# Designing a minibinder for a DUF721 domain-containing protein

The target is a DUF721 domain-containing protein from Nevskiaceae.

Target sequence: MNPQKFDGKPIGDWLRQQPSELRGLLDRARLLADINRALPSWSAEPWVALIRVANVRGETLVIHARTAAALVPLRYRSTALLAWLNQRFCLGCTKTEAKVKPEPAR

Starting binder, the first baseline: DEEDEEIIEIIEEIIIIVEDEFERELEQQGNGGSFYRSPRFRRIMAQLQRFFSHMSRRARRAFRRFLRRLL

The predicted pose of the binder on its target:
Amino acid sequence: MNPQKFDGKPIGDWLRQQPSELRGLLDRARLLADINRALPSWSAEPWVALIRVANVRGETLVIHARTAAALVPLRYRSTALLAWLNQRFCLGCTKTEAKVKPEPAR
Amino acid sequence: DEEDEEIIEIIEEIIIIVEDEFERELEQQGNGGSFYRSPRFRRIMAQLQRFFSHMSRRARRAFRRFLRRLL
């Protein structure tokens, strides 16, 4: 519990005080957090819990999968996912990239 | 508590973005070295370190934990 810097301030106000490069990165991180929170609303299938959107890199939606097994259904559904995210979040992405990034044990 | 969890979530997203961007940069350059040694990467990490150090001890620890996962 650190009552610190943005107590009483929305995170958006804090971001406006940062250099523009850092602010842009923080804005994208918030967008990605929102995107990843919305994935269960797109699909309740179990494999969706094994992926996350890692980045919006230009026109590419970058997706990480915790296991290689999730890549199979992702490949079949990636066009639908892309369309849904583009419309819901106004992304403008035209392609997806996917790779396996296992969660470290620690 | 809940504010710390939101900050920690944001920290994780940032680390993942940075990993993606710098891995891509190294792939385009033919990968002769580690991306964590680039001046741009170091500058961004220093900015993030200062930013999260002002928030809380938990945020600083989370940033270091996720960064170790990257390196």

Every structure and ranking below is computed; nothing has been tested at the bench.

## p.Ile15Gln

What happens when a greasy residue in the binder's first helix becomes polar, at a spot that doesn't touch the target? Ile15 sits mid-helix and has no steady contact with the target.

The variant ranks lower than the baseline, which stays in place. Gln15 makes no target contact either, but two salt bridges from neighbouring binder residues disappear: Glu12 to target Arg52 and Glu19 to target Lys101. Ile15 may help hold the binder itself together, a job a polar side chain would do less well.

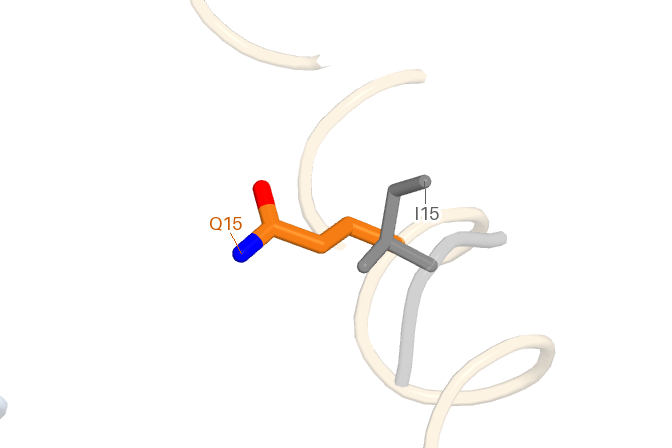
Close-up of p.Ile15Gln, with the old side chain in gray and the new one in orange; target residues are drawn in blue in these views, but none is near enough to appear here. These views use one predicted model apiece and draw its polar contacts as dashes; the discussion ignores those that don't recur across predictions.

## p.Glu3Gln

Does the negative charge near the start of helix 1 matter? Glu3 has no steady contact with the target, and glutamine keeps roughly its size while removing the charge.

The variant ranks level with the baseline, so nothing is carried forward. Gln3 finds no steady partner either, which fits a position where this charge has little to do.

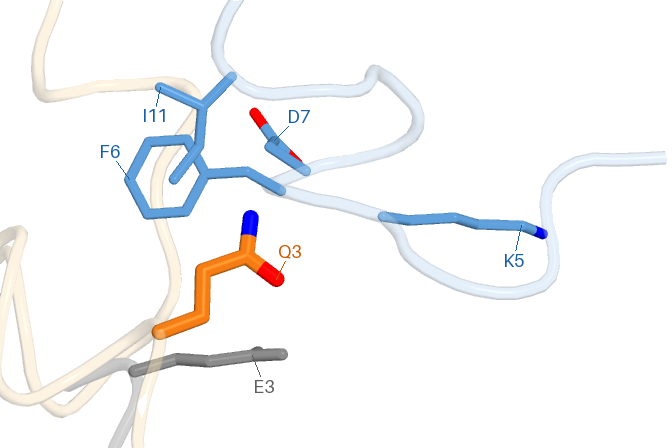
Close-up of p.Glu3Gln near target residues Lys5, Phe6, Asp7 and Ile11.

## p.Ile44His

Could an aromatic, more polar residue serve better at position 44 in helix 2? In the baseline, Ile44 rests against target Glu21.

Predicted affinity is lower, and the baseline is kept. His44 moves to target Pro19 and Leu22, and binder residues Phe41 and Leu48 pick up new contacts. Against that, Phe51 leaves target Leu26, and the salt bridges from Glu12 to Arg52 and Glu19 to Lys101 are lost. The new contacts may simply not repay the lost ones.

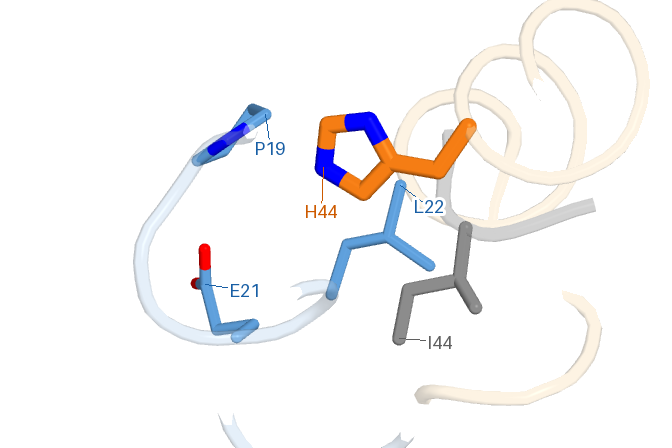
Close-up of p.Ile44His near target residues Pro19, Glu21 and Leu22.

## p.Glu3Ile + p.Glu13Asn + p.Ile44Leu + p.His54Arg

What if four positions change together? Glu3 has no steady target contact, and Ile44 lies against target Glu21. His54, in helix 2, only grazes Gln4. Glu13 is the busy one: it sits against Ala29, Leu32 and Ala33, hydrogen-bonds to Asn36 and forms a salt bridge with Arg52.

This variant ranks higher and becomes the new baseline. The side chain of Asn13 now hydrogen-bonds to the backbone of Ala29 and to Arg52, while still lying against Ala29 and Leu32. Leu44 reaches target Leu25; Ile3 and Arg54 add no steady contact. A short, uncharged amide seems to suit the mixed surface around position 13, but the four mutations came together, so none can claim the gain.

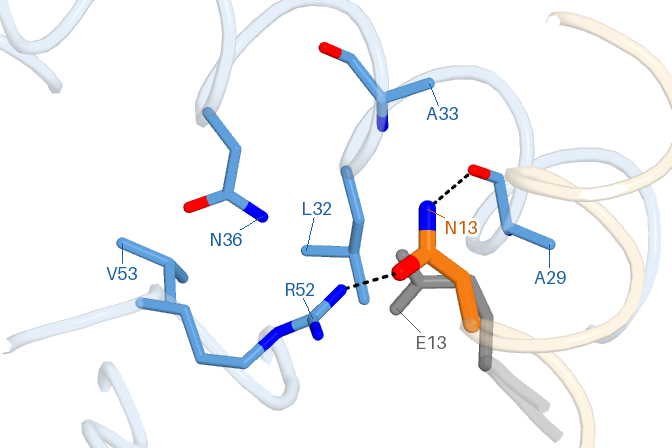
Close-up of p.Glu13Asn near target residues Ala29, Leu32, Ala33, Asn36, Arg52 and Val53.

## p.Asp20Glu + p.Arg40Gln + p.Ala46Pro + p.Arg50His

Can Asp20 be swapped for its longer cousin while three helix 2 positions also change? Asp20, in helix 1, hydrogen-bonds to target Asn55, pairs with Arg57 and touches Val62. Arg40 forms a salt bridge with target Glu21, while Ala46 and Arg50 have no steady target contact.

Predicted affinity is much lower, and the baseline holds. Glu20 keeps the bonds to Asn55 and Arg57 but now sits near Glu97, a like charge. Gln40 loses its partner, and Pro46 and His50 gain none. A leading suspect is Pro46, since proline tends to disrupt the middle of a helix, though the group doesn't isolate it.

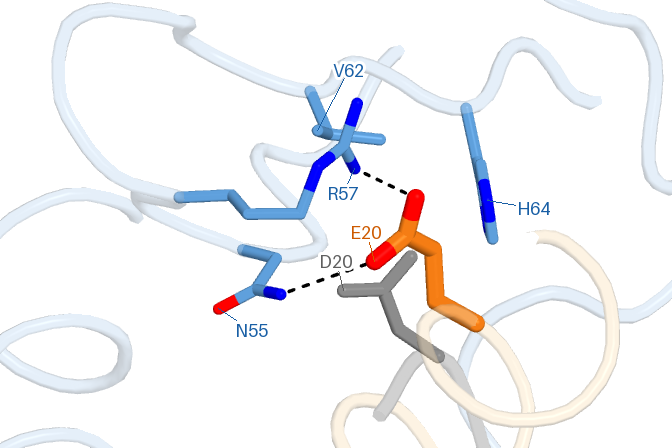
Close-up of p.Asp20Glu near target residues Asn55, Arg57, Val62 and His64.

## p.Asn31Gly

Does a loop residue far from the target make any difference? Asn31 lies in the turn between helices 1 and 2 and has no steady target contact.

The variant ranks higher, and glycine is carried forward in the new baseline. Gly31 doesn't touch the target either, so the contacts don't explain the gain. Glycine's flexibility may let the turn settle more comfortably.

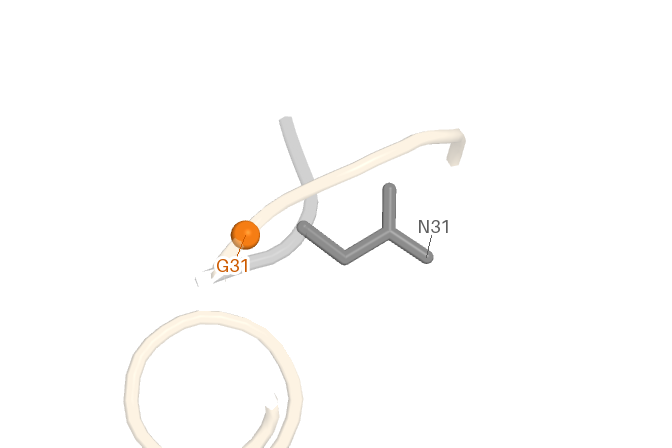
Close-up of p.Asn31Gly, with no target residue near enough to be drawn.

## p.Ile10Met + p.Ile14Lys + p.Ile17Tyr + p.Leu48Asn

How much of the greasy face can be remodelled at once? Ile10 lies against target Arg30, and Ile14 against Leu25 and Ala29. Ile17 is more deeply involved, touching Leu25, Arg28, Ala29, Leu32 and Asn55. Leu48 just brushes Leu22 and Leu25.

The variant ranks far lower, leaving the baseline unchanged. Met10 actually gains Ile11 and Leu15, and Lys14 and Tyr17 keep most of their neighbours, but Asn48 touches nothing steadily. Salt bridges from Glu6 to Arg30 and Glu12 to Arg52 also vanish. One plausible cost is placing a charged lysine among nonpolar target residues.

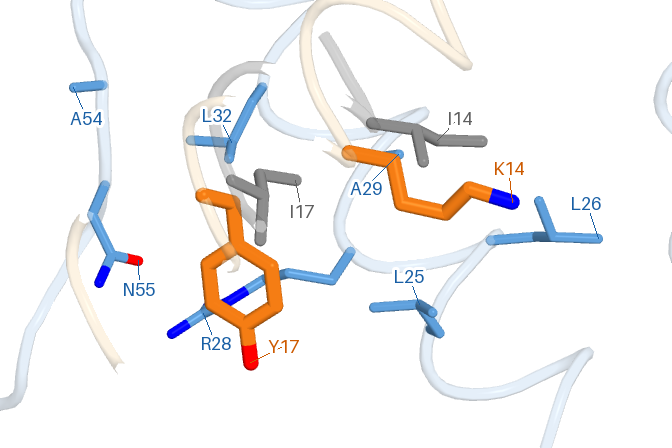
Close-up of p.Ile17Tyr and p.Ile14Lys near target residues Leu25, Leu26, Arg28, Ala29, Leu32, Ala54 and Asn55.

## p.Ile11Ala + p.Ile16Tyr + p.Glu19Gln + p.Met55Gln

Can this set of swaps be absorbed? Ile11 has no steady target contact. Ile16 covers Arg52 and Ala54, Glu19 pairs with Lys101, and Met55 in helix 2 sits against Phe6 and Trp14.

The variant and the baseline come out about even, so the baseline stays. Tyr16 holds on to both Arg52 and Ala54, while Gln19 and Gln55 have only faint contacts. Tyrosine, both aromatic and polar, plausibly suits a patch made of an arginine and an alanine. The tie belongs to the group, though, and could hide small gains and losses.

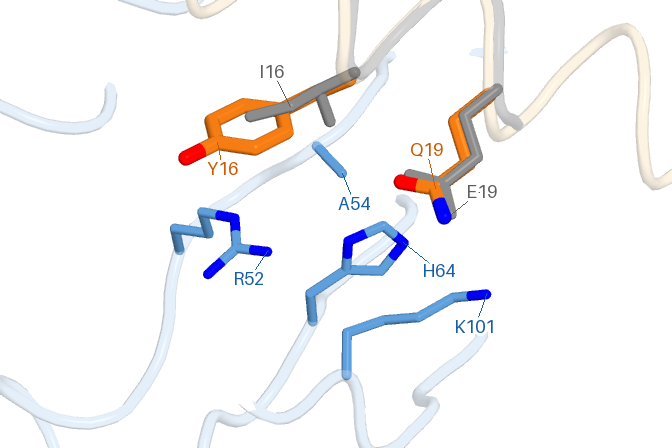
Close-up of p.Ile16Tyr and p.Glu19Gln near target residues Arg52, Ala54, His64 and Lys101.

## p.Asp20Phe

What does Asp20 contribute on its own? It bonds to Asn55 and Arg57 and rests against Val62; phenylalanine offers bulk but no charge.

Predicted affinity falls sharply, and the aspartate remains in the baseline. Phe20 still touches Asn55 and Val62, but the hydrogen bond and the salt bridge are gone, and binder Glu23 also loses Lys99 and Lys101. Because this is a single mutation, the result points directly at position 20: shape alone doesn't appear to replace a negative charge facing Arg57.

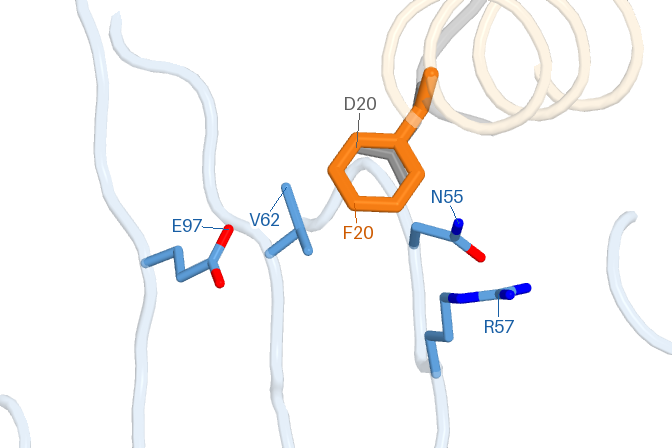
Close-up of p.Asp20Phe near target residues Asn55, Arg57, Val62 and Glu97.

## p.Glu9Ser + p.Ile14Glu + p.Ile17Thr + p.Phe51Asp

What if four contact residues become smaller or more polar? Glu9 pairs with target Arg37 and touches Ala33. Ile14 and Ile17 cover the Leu25 and Ala29 region, and Phe51, from helix 2, fills a spot between Pro3, Trp14, Gln18, Leu22 and Leu26.

The variant drops far down the ranking, and the baseline stands. The binder's pose shifts. Ser9 and Glu14 keep only glancing contacts, Thr17 gains a hydrogen bond to the backbone of Ala54 but loses Leu25 and Ala29, and Asp51 retains only Leu22. Acidic side chains probably sit poorly against such a nonpolar surface, although the individual costs can't be separated.

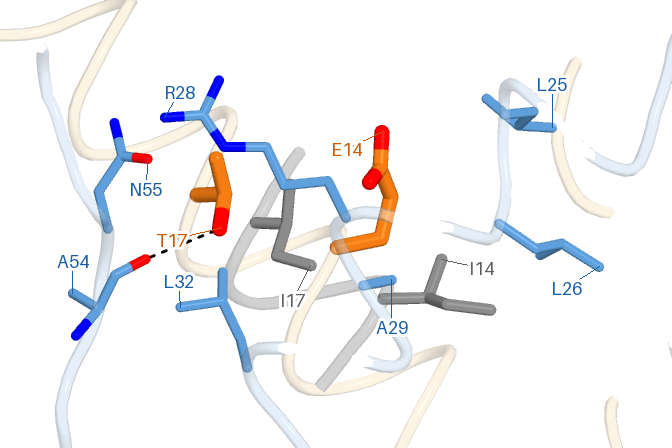
Close-up of p.Ile17Thr and p.Ile14Glu near target residues Leu25, Leu26, Arg28, Ala29, Leu32, Ala54 and Asn55.

## p.Glu23Asp + p.Arg24Leu + p.Phe51Leu + p.Met55Asn

Are milder substitutions easier to accept? Glu23 pairs with target Lys99 and Lys101. Arg24 pairs with Glu97, despite lying close to the like-charged Arg57. Phe51 occupies its five-residue spot, and Met55 touches Phe6 and Trp14.

Predicted affinity is again much lower, and the baseline is retained. The pose moves, Asp23 no longer reaches either lysine, and Leu24 keeps Arg57 but not the bond to Glu97. Leu51 contacts just Phe6 and Trp14, and Asn55 only Phe6. Leucine is greasy but smaller than phenylalanine, so it may fill the space less fully.

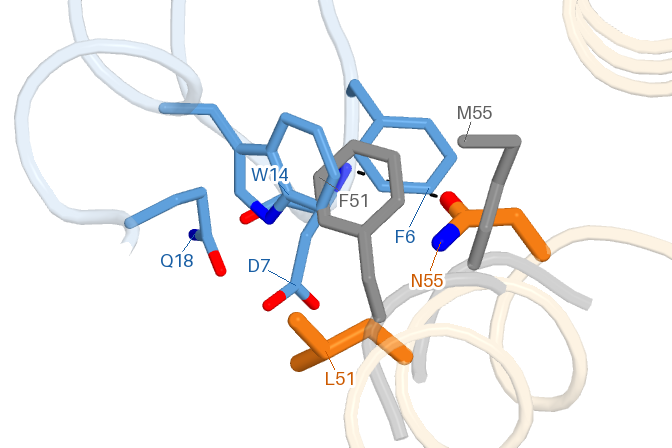
Close-up of p.Phe51Leu and p.Met55Asn near target residues Phe6, Asp7, Trp14 and Gln18.

## p.Arg54Lys

Does it matter which positive residue sits at position 54? Arg54 makes only light contact with target Pro3 and Lys5.

There is no real change in rank, so arginine stays in the baseline. Lys54 still grazes Lys5. Swapping one positive charge for another at a lightly used position would be expected to change little.

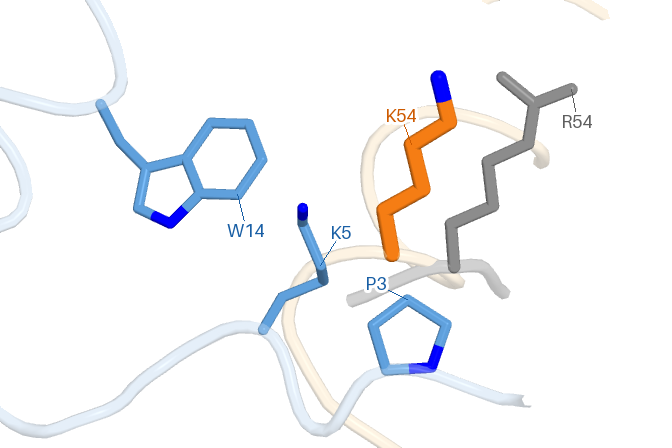
Close-up of p.Arg54Lys near target residues Pro3, Lys5 and Trp14.

## p.Ile3Val + p.Asn13Phe + p.Ile14Tyr + p.Arg69Trp

Would more aromatic surface help? Ile3 now rests against target Phe6 in the baseline. Asn13 bonds to the backbone of Ala29, Ile14 covers Leu25 and Ala29, and Arg69 in helix 3 touches Pro104.

The variant ranks far lower, and the baseline survives. Yet Phe13 touches five target residues, including Asn36 and Arg52, and Trp69 gains Arg52 and Glu103. Val3 only skims Ile11, Tyr14 trades Ala29 for Leu26, and the salt bridge from Glu12 to Arg52 breaks. Phe13 can't replace the side-chain hydrogen bond of Asn13, which may be one reason that extra contact doesn't pay.

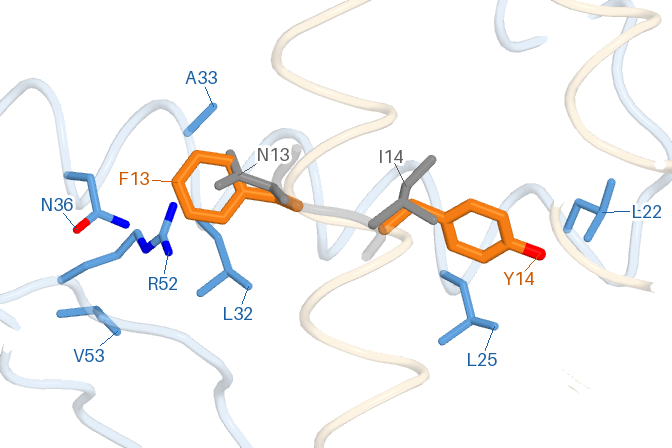
Close-up of p.Asn13Phe and p.Ile14Tyr near target residues Leu22, Leu25, Leu32, Ala33, Asn36, Arg52 and Val53.

## p.Arg68Ile

Is it worth removing a positive charge that sits near another? Arg68, in helix 3, lies close to target Arg106.

The ranking barely moves, and the baseline is unchanged. Ile68 touches nothing steadily, while neighbouring Arg69 now reaches Arg106. The original repulsion was probably weak, as might be expected at the edge of the interface.

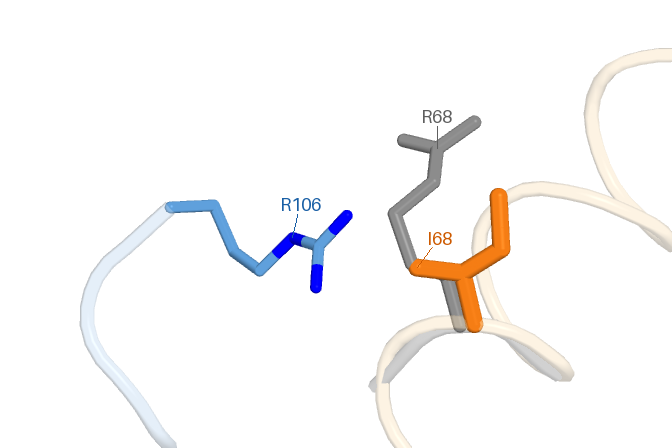
Close-up of p.Arg68Ile near target residue Arg106.

## p.Glu9Trp + p.Asp20Tyr + p.Arg54Glu + p.Arg69Asn

Can large aromatics take over from acids at positions 9 and 20? Glu9 pairs with Arg37, and Asp20 bonds to Asn55 and Arg57. Arg54 lightly touches Pro3 and Lys5, and Arg69 rests against Pro104.

Predicted affinity is far lower, so the baseline stays. Trp9 still covers Ala33 and Arg37, and Tyr20 touches Asn55, Arg57 and Val62 while hydrogen-bonding to Glu97. Glu54 and Asn69 have no steady contacts. The aromatics preserve coverage but not the negative charges that faced two arginines, a likely part of the loss.

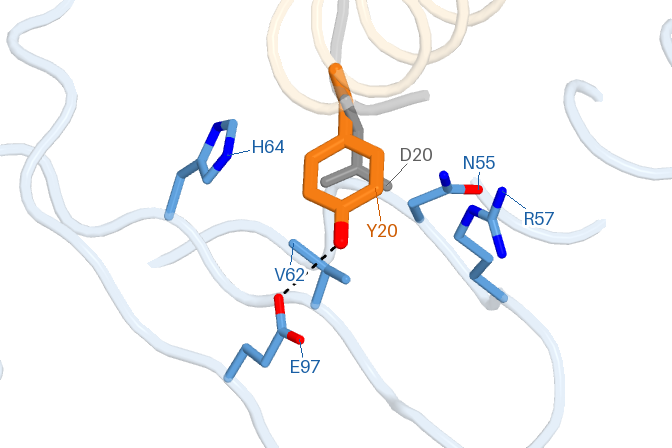
Close-up of p.Asp20Tyr near target residues Asn55, Arg57, Val62, His64 and Glu97.

## p.Ile17Asp + p.Arg24Asp + p.Phe51Arg + p.Arg54Glu

What if charge is placed at the centre of the interface and reversed elsewhere? Ile17 and Phe51 each touch five target residues, Arg24 pairs with Glu97, and Arg54 has its light contacts with Pro3 and Lys5.

The variant ranks far below the baseline, which is kept. The model doesn't settle on a trustworthy bound arrangement, so there are no new contacts to interpret. Charges at positions 17 and 51 would face largely nonpolar surroundings, a likely contributor.

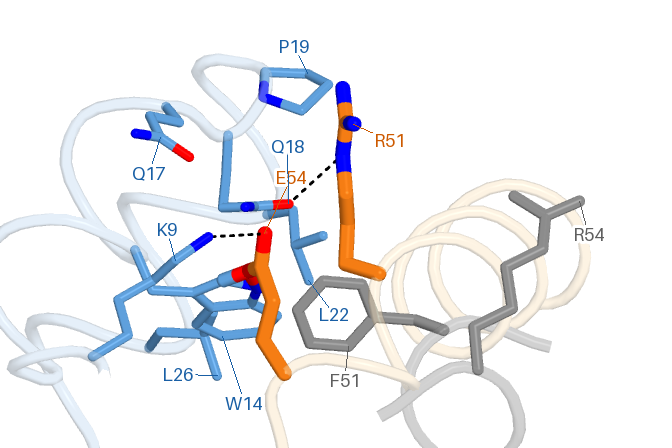
Close-up of p.Phe51Arg and p.Arg54Glu near target residues Lys9, Trp14, Gln17, Gln18, Pro19, Leu22 and Leu26.

## p.Glu6Ala + p.Ile16Tyr + p.Glu19Leu + p.Ala46Arg

Can two acids in helix 1 be given up? Glu6 pairs with target Arg30 and touches Ile11, and Glu19 pairs with Lys101. Ile16 covers Arg52 and Ala54, while Ala46 has no steady target contact.

Predicted affinity is much lower, and the baseline remains. Tyr16 again keeps Arg52 and Ala54, but Ala6, Leu19 and Arg46 have no steady contacts, and Ile3 and Ile7 both leave Phe6. Losing two negative charges opposite basic residues probably hurts, though the shares can't be divided.

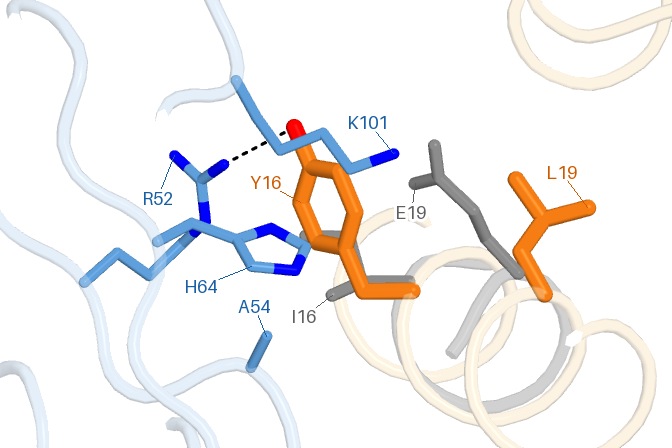
Close-up of p.Ile16Tyr and p.Glu19Leu near target residues Arg52, Ala54, His64 and Lys101.

## The best design

The best design is the baseline set by p.Asn31Gly, which also carries p.Glu3Ile, p.Glu13Asn, p.Ile44Leu and p.His54Arg. It ranks higher than the starting binder.

Final binder sequence: DEIDEEIIEIIENIIIIVEDEFERELEQQGGGGSFYRSPRFRRLMAQLQRFFSRMSRRARRAFRRFLRRLL

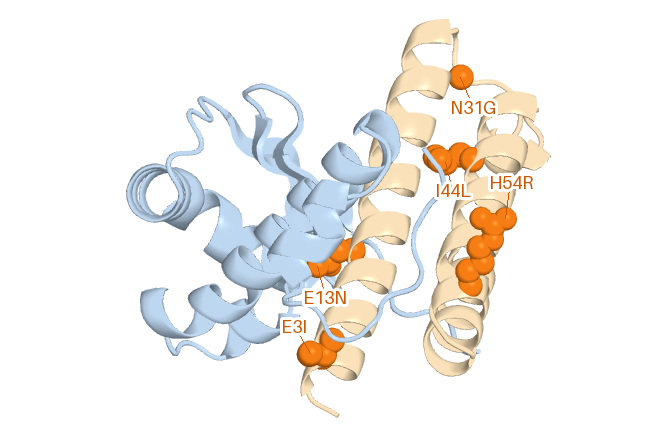
The whole final complex, with the target in pale blue, the binder in pale orange and the side chains that differ from the start as orange spheres.

## What this target wants from a binder

The predictions favor a first helix with two kinds of side chain. Greasy residues at 14 and 17 cover the region around Leu25 and Ala29, and Phe51 from helix 2 adds an aromatic near Trp14 and Leu26. Every polar, charged or resized replacement tried at these three positions sat in a group that ranked far lower, so the pattern is consistent but the individual costs are unknown. Position 16 looks more flexible: tyrosine kept isoleucine's contacts both times.

Around that core, the target offers basic residues that suit acids. Asp20 has the strongest support, since phenylalanine alone was costly there, and neither glutamate nor tyrosine rescued it in groups. Glu6, Glu9 and Glu23 look worth keeping on weaker, grouped evidence. Glu19 is less certain, because glutamine appeared in a group that tied. Arg24 is the useful exception, a positive residue facing Glu97. At 13, asparagine belongs to the favored set, while phenylalanine came with a large drop.

Some influential positions don't touch the target: isoleucine is favored over glutamine at 15, and glycine over asparagine at 31. Positions 54 and 68 tolerated the single swaps tried. What to avoid, on these predictions, is charge in the greasy core, bulk in place of a well-paired acid, and judging a mutation by how much surface it touches.